# Side-chain preferences of a minibinder against a Desulfosarcinaceae PH domain-containing protein

Target sequence: MAAISKKEADAWDRALDAAAELADLIESSELEIGEYDLEELTIFLATHGHAVRSMLRHLKRTWP

Starting binder sequence: MKELLRKNREVAKELKSPRQKKMLRMLIKRLARAYKRGDLKKQIMTLDQMFYLHLAMMKSEPANKRRYIRILLMIKRMIKKVRAAQ

This is the structural model for those sequences.
């Protein structure tokens, strides 16, 4: 049985915290999205954090 | 909560490791009892234990990685909900 390292566990802990926050944000919208798609989308974004941070550089600190 | 318990019962039936199966079944019972009693602290403690068990299960069964990741997210969202109810 393979043991998960503390570093790996902490990384998943942080990614899934982010995914949970993304899910709450999306659910606060008017979008109709199924639970499965919400889970898959938020996990995908949270595990591609570099790409997400890069694209957010197009946005100002606050939305006009 | 009922959906999270249902999914974990399904996982427990399919687990190959007797040790992980026994531990998951124990955590399911604890969570269900804590939920029925409205014991929010016990719910959070049990959910946290389930989270780390699923991380270990994901490492042990990489072919089921996506299933475990989705359950891990469900657990995180439930912890947030229970904390908000305190």
């Amino acid at each position: 049985m393979a043991a998960i390292s503390k570093k790996e566990a902490d990384a998943w802990d942080r990614a899934l915290d982010a995914a949970a926050e993304l899910a709450d944000l999306i659910e606060s919208s008017e979008l109709e999205i199924g639970e499965y798609d919400l889970e898959e989308l938020t996990i995908f974004l949270a595990t591609h954090g570099h790409a997400v941070r890069s694209m957010l550089r197009h946005l100002k600190r606050t939305w006009p | 909560m009922k959906e999270l318990l249902r999914k974990n019962r399904e996982v427990a039936k399919e687990l190959k490791s007797p040790r992980q199966k026994k531990m998951l079944r124990m955590l399911i019972k604890r969570l269900a009892r804590a939920y029925k009693r409205g014991d929010l602290k016990k719910q959070i403690m049990t959910l946290d234990q389930m989270f780390y068990l699923h991380l270990a299960m994901m490492k042990s069964e990489p072919a089921n990685k996506r299933r475990y990741i989705r359950i891990l997210l469900m657990i995180k969202r439930m912890i947030k909900k229970v904390r908000a109810a305190q």

The target is a PH domain-containing protein from Desulfosarcinaceae, and the sequence shown may be a single domain of it. The site is mostly helical. Target residues W12, L16, A19, A20, A23 and I43 form a nonpolar surface among the acids E8, D13, D17, D24, E27, E35, E39 and E40. The 86-residue minibinder meets this site with its third and fourth helices.

All structures and binding effects described here come from calculation, not experiment. Each round edits the incumbent, meaning the best design so far, and is judged against it.

## Round 1: R70Y

Binder R70, on helix 4, lies against target Y36 and forms salt bridges with E39 and E40. Tyrosine here is computed to be unfavorable, and the starting design remains the incumbent. The ring touches target Y36, E39 and I43 but carries no charge, so the added packing probably fails to repay the lost salt bridges.

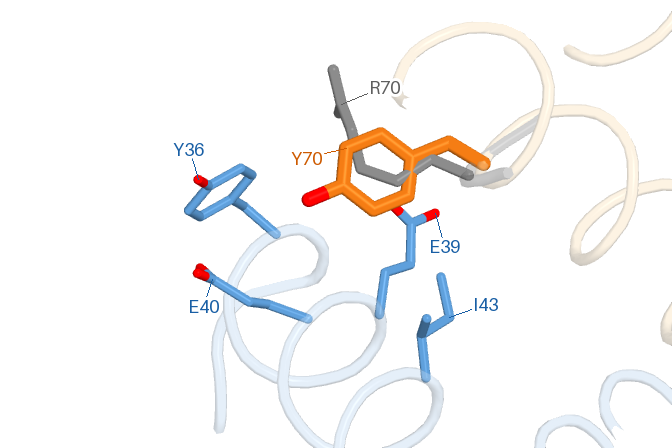
R70Y beside target Y36, E39, E40 and I43, with the old side chain in gray, the new one in orange and target residues in blue. Each close-up shows one of several predicted models, with close polar atoms joined by dashes; the discussion ignores those that don't recur across predictions.

## Round 2: K42R

Binder K42, on helix 3, has no lasting contact with the target. With arginine, predicted binding is essentially unchanged, and the lysine stays. Arginine does not engage the target either, as might be expected of a like-charged swap outside the interface.

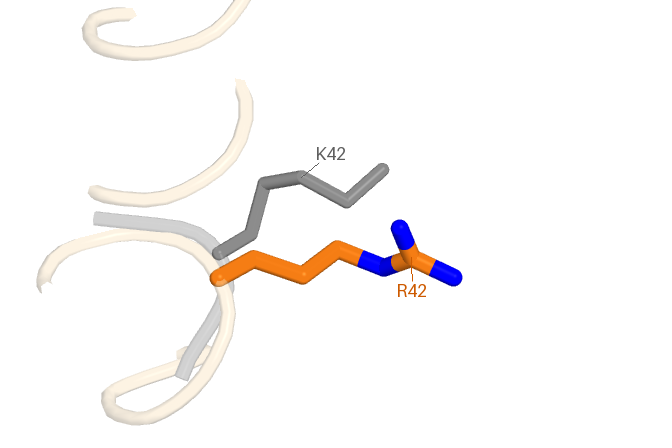
K42R, with no target residue near enough to be drawn.

## Round 3: K59F/I69W

On helix 3, binder K59 touches target A2 and pairs with E8. On helix 4, binder I69 rests on target W12 and I43. Making both aromatic gives a poorer predicted binder, which is set aside.

The phenylalanine meets target I4, E8 and W12, while the tryptophan keeps the isoleucine's partners. Binder K65 loses target W12, and binder L73 picks up target L16. The missing salt bridge or crowding around W12 could be responsible, but the edits cannot be separated.

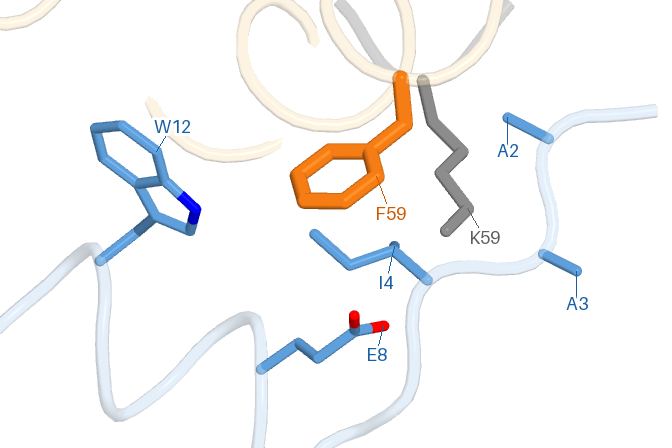
K59F with target A2, A3, I4, E8 and W12.

## Round 4: L73G

Binder L73 sits midway along helix 4, in contact with target A19, A20, E39 and I43. Glycine brings a large predicted loss and is not kept. The variant has no reliably modelled bound arrangement, so its contacts are unknown. Removing the side chain likely leaves a cavity at the center of the interface, and glycine also tends to destabilize helices.

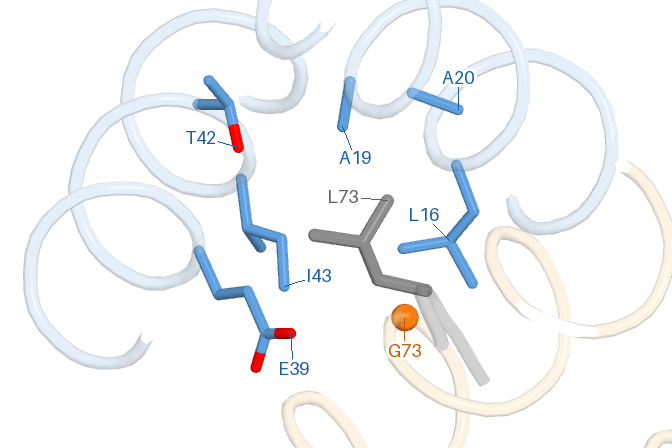
L73G with target L16, A19, A20, E39, T42 and I43.

## Round 5: L55F/R70L

Binder L55, on helix 3, nestles against target I4, A9 and W12, while binder R70 contacts target Y36, E39 and E40. Predicted binding is reduced by the pair, and neither edit is retained. The complex is too uncertain for contacts to be read. Losing the charge at position 70 would be consistent with round 1, though the larger ring at 55 may also fit poorly.

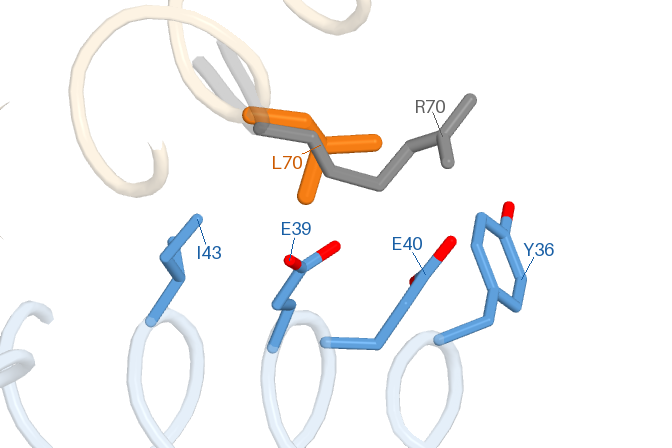
R70L with target Y36, E39, E40 and I43.

## Round 6: L73M

Methionine replaces binder L73, the leucine that spans target A19, A20, E39 and I43. The calculation strongly disfavors it, so leucine stays. No dependable placement on the target emerges. Since methionine is nonpolar and of similar size, the position seems to need more than hydrophobicity, perhaps the branched, less flexible shape of leucine.

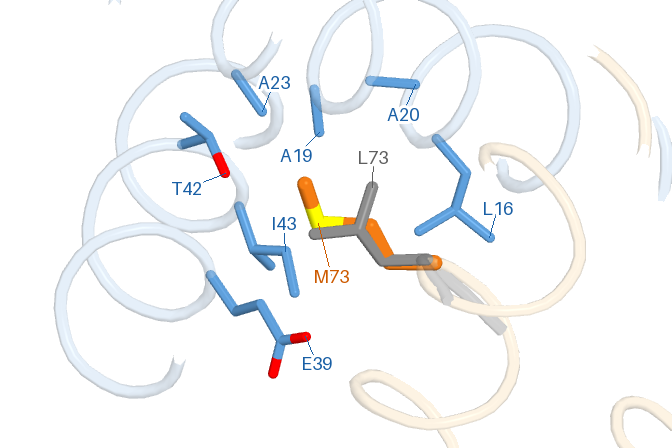
L73M among target L16, A19, A20, A23, E39, T42 and I43.

## Round 7: R77H

Binder R77, on helix 4, stretches over target A20 and A23 to form salt bridges with D24 and E27. Histidine produces a predicted loss and is dropped.

It makes no stable target contact, and the binder shifts. Binder Y52 now reaches target A9, binder K59 hydrogen-bonds to the backbone of target A3, and binder R66 replaces R70 against target Y36. Binder L73 comes away from target A19 and A20. Shorter and mostly neutral, histidine probably cannot anchor this part of the helix to the acids.

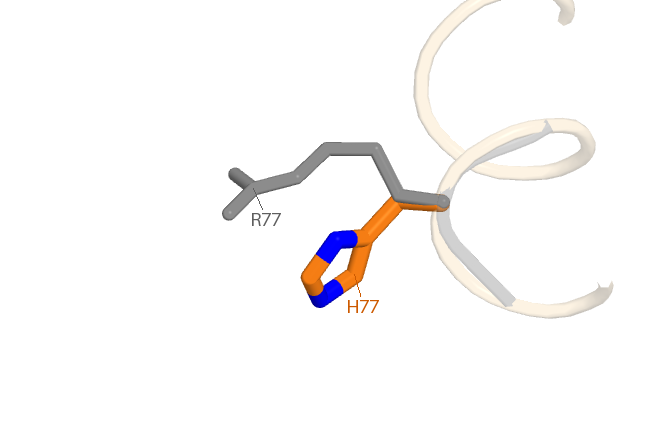
R77H, with the old binder laid onto the new pose and no target residue close enough to be drawn.

## Round 8: L55E/L72V

Binder L55 touches target I4, A9 and W12, and binder L72, on helix 4, leans on target L16. Predicted binding is sharply reduced when they become glutamate and valine, and the incumbent stands. The variant cannot be positioned with confidence. Placing a carboxylate against a nonpolar patch of an acidic target is a plausible cause, although valine, a weaker helix former, may contribute.

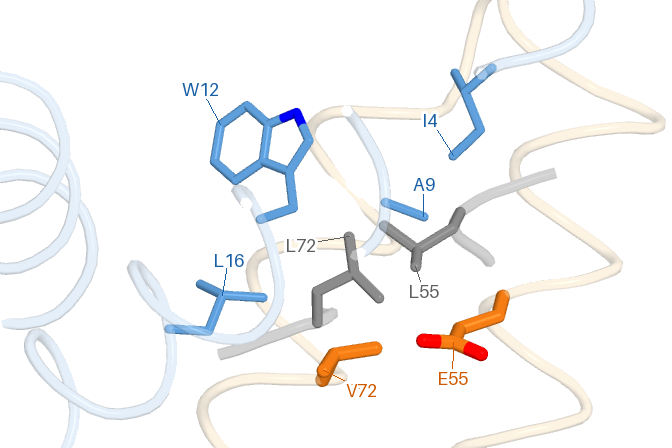
L55E/L72V with target I4, A9, W12 and L16.

## Round 9: R77M

This edit puts methionine in place of binder R77, which covers target A20 and A23 and pairs with D24 and E27. The result is a poorer predicted binder, so arginine is retained. Methionine still covers the alanines but forms no salt bridges. Because the packing survives, the comparison suggests that the charge itself matters here.

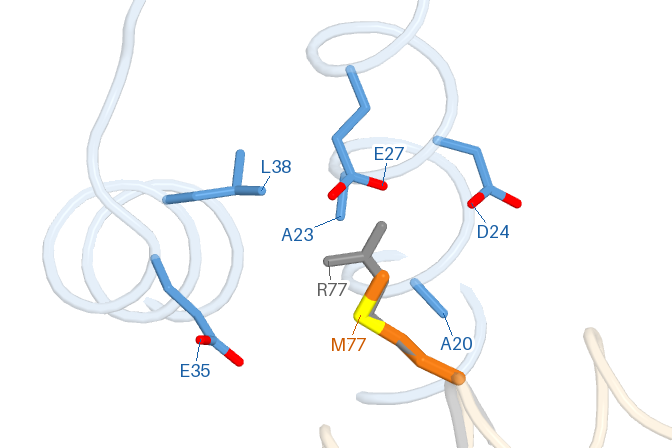
R77M with target A20, A23, D24, E27, E35 and L38.

## Round 10: K76L/R77V

Binder K76, on helix 4, lies along target D13, L16 and D17 and pairs with the aspartates. Its neighbor R77 pairs with target D24 and E27. Making both nonpolar is computed to be highly unfavorable, and the variant is discarded. No trustworthy bound structure is available, but stripping adjacent positive charges from opposite an acidic stretch is the likely cost.

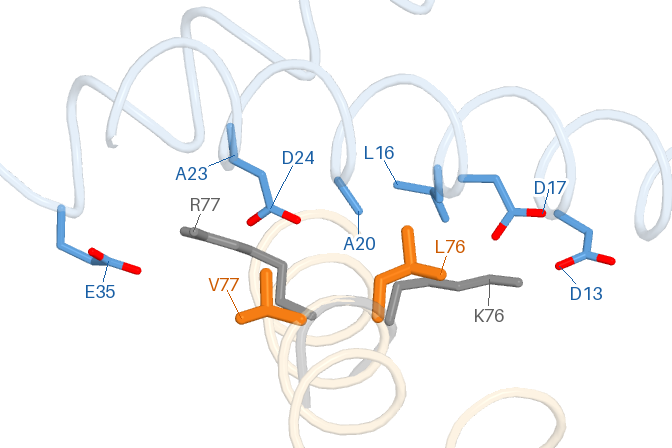
K76L/R77V laid onto the earlier design's pose, with target D13, L16, D17, A20, A23, D24 and E35.

## Round 11: M74K

Binder M74, on helix 4, only grazes target E39. Lysine yields a large predicted gain, and the M74K design becomes the incumbent. The new side chain rests against target E39 and forms salt bridges with E35 and E39. This single edit appears to turn an underused nonpolar position into a charged anchor, reaching an acid, E35, that the starting design leaves unpaired.

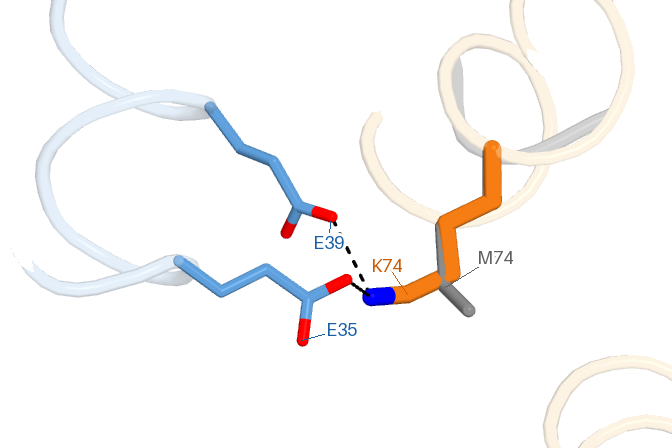
M74K with target E35 and E39.

## Round 12: M58W/K80Y

In the incumbent, binder M58 on helix 3 touches target W12, and binder K80 on helix 4 pairs with target D24. The combination is disfavored by the calculation and is not carried forward.

The tryptophan still meets target W12. The tyrosine hydrogen-bonds to target D17 and E21 and lies against A20 and E21, while binder K76 loses its packing against target D13. Neutral hydrogen bonds may be a poor exchange for the salt bridge, though the bulk at 58 could also be responsible.

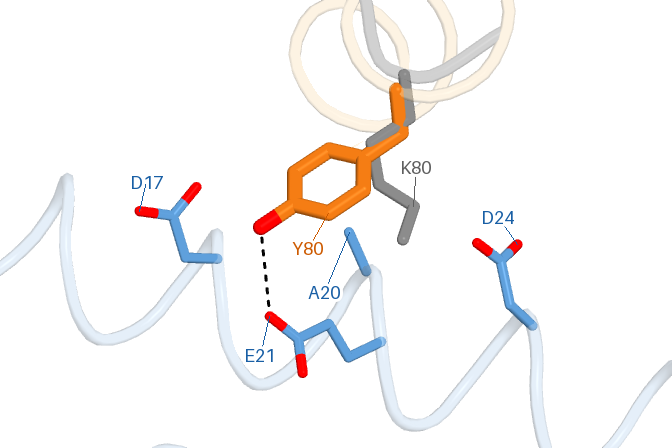
K80Y with target D17, A20, E21 and D24.

## Round 13: K59L/R77D

Binder K59 touches target A2 and pairs with E8, and binder R77 reaches across target A20 and A23 to D24 and E27. Replacing them with leucine and aspartate causes a large predicted loss, leaving the incumbent in place.

The leucine contacts target I4, and the aspartate finds no steady partner. Binder L73 leaves target A19 and A20, as in round 7, and binder R70 trades packing against target Y36 for I43. Binder Y52 and I69 gain target A9 and T47, respectively. Repulsion between the aspartate and the target's acids probably compounds the loss of salt bridges.

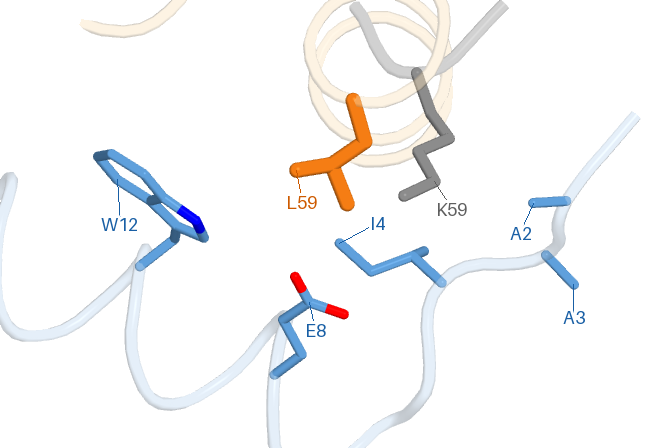
K59L with target A2, A3, I4, E8 and W12.

## Round 14: L72A/K80R

Binder L72 sits against target L16, and binder K80 forms a salt bridge with target D24. Predicted binding is improved, and both edits join M74K in the incumbent.

The arginine keeps the salt bridge and adds packing against target A20 and E21, whereas the alanine hardly reaches target L16. Binder K59 gains packing against target E8, while binder L55 and K76 lose theirs against target I4 and D13, respectively. Broader contact with the charge preserved may explain the gain, but neither edit is tested alone.

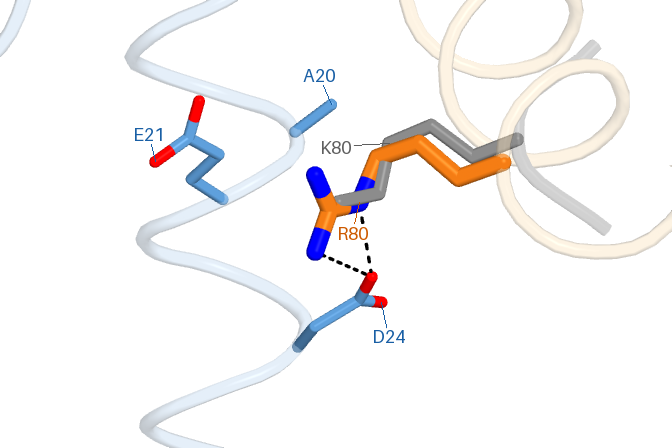
K80R with target A20, E21 and D24.

## Round 15: H54F/L73F

Binder H54, on helix 3, makes no persistent target contact, while binder L73 fits against target A19, A20, E39 and I43. Phenylalanine at both positions is computed to be unfavorable and is not adopted.

Binder F54 stays clear of the target. Binder F73 keeps the leucine's partners and adds target L16, and binder K76 regains packing against target D13. These contacts do not explain the loss, although a strict shape requirement at 73 would agree with rounds 4 and 6.

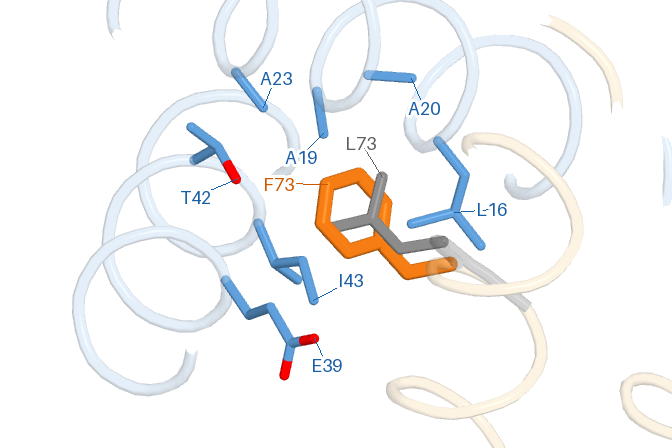
L73F among target L16, A19, A20, A23, E39, T42 and I43.

## Round 16: Y52D/A72W

In the incumbent, binder Y52 on helix 3 hydrogen-bonds to target D13, and binder A72 just brushes target L16. The double variant is a much poorer predicted binder and is rejected.

The aspartate holds no target contact, while the tryptophan lies on target W12 and L16. Binder F51 loses target L16, and binder L55 and M58 lose target W12. New contacts link binder M58, P62 and K65 to target I4, M1 and E8, respectively. The large ring may displace helix 3 from its patch, and the aspartate may be repelled by target D13.

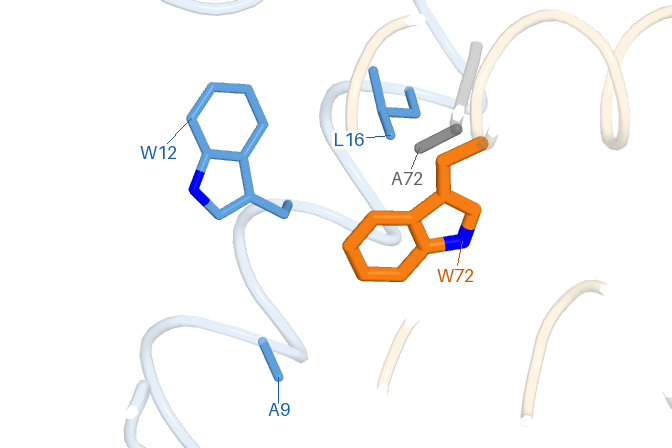
A72W with target A9, W12 and L16.

## Round 17: D48N/M57I

Binder D48 and M57 both lie on helix 3 without consistently touching the target. The calculation is about neutral toward the pair, so the incumbent is kept. Neither new residue engages the target. Removing a negative charge away from the contact surface seems to offer little, at least in this combination.

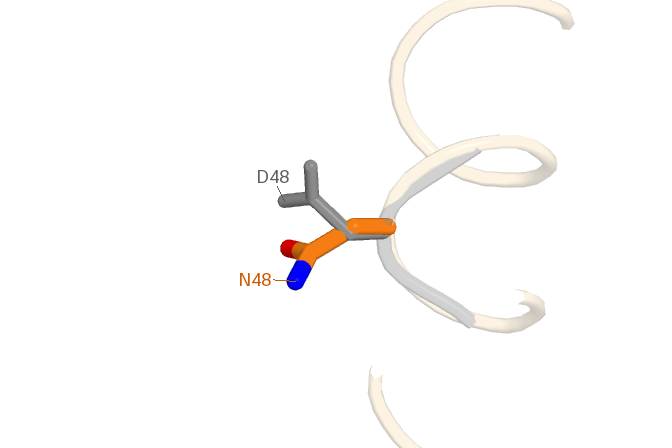
D48N, with no target residue within drawing distance.

## Round 18: F51I

Binder F51, on helix 3, rests on target D13 and L16. Isoleucine leaves predicted binding about the same, and phenylalanine stays. The smaller side chain only skims those residues. Binder Y52 exchanges its hydrogen bond to target D13 for contact with A9, and binder A72 settles against target L16. These adjustments may compensate, or the ring may simply contribute little.

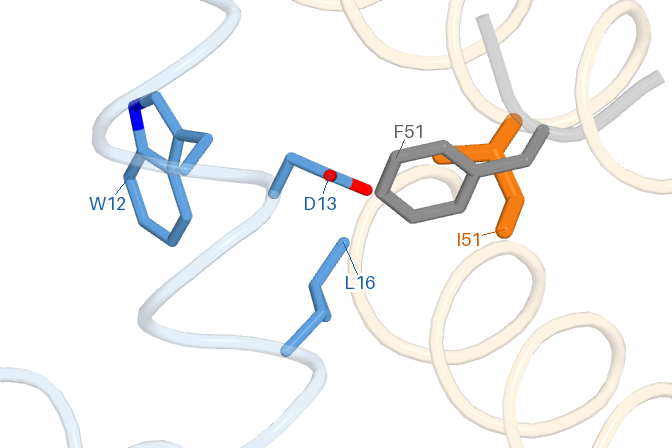
F51I with target W12, D13 and L16.

## The final design

The best design overall is the incumbent from round 14, carrying L72A/M74K/K80R. It is a far better predicted binder than the start, and its interface is modelled with confidence.

Final binder sequence: MKELLRKNREVAKELKSPRQKKMLRMLIKRLARAYKRGDLKKQIMTLDQMFYLHLAMMKSEPANKRRYIRIALKIKRMIRKVRAAQ

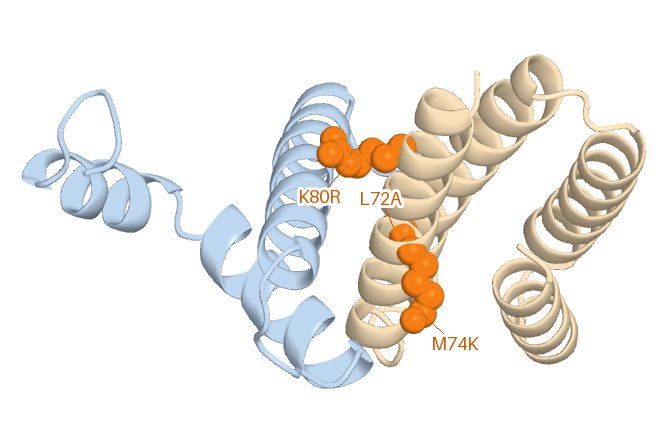
The whole final complex, with the target in pale blue, the binder in pale orange and the side chains that differ from the start as orange spheres.

## What this target wants from a binder

The predictions favor a closely fitted nonpolar center surrounded by long, positively charged side chains. At the center, binder L73 covers target A19, A20 and I43, and no variant that replaces it fares as well. Binder L55, M58 and I69 gather around target W12. Their original side chains are the best-supported choices, although each is edited only alongside another position.

Helix 4 supplies most of the charge pairing. Binder K74 meets target E35 and E39, binder R70 meets target E39 and E40, and binder R77 meets target D24 and E27. Single edits support a positive charge at each of these positions. Paired edits point the same way for binder K59, K76 and R80, while the salt bridge from binder R66 to target E40 is untested. Binder position 72 can be as small as alanine, position 51 accepts isoleucine, and the edits tried at 42, 48 and 57 make little predicted difference.

The calculations disfavor trading salt bridges for neutral contacts, and they disfavor variants that put acids at binder positions 52, 55 or 77. Every variant that adds an aromatic side chain at the interface is also a poorer predicted binder, even where it gains contacts. The largest predicted gain comes from placing a positive charge within direct reach of the target's acids.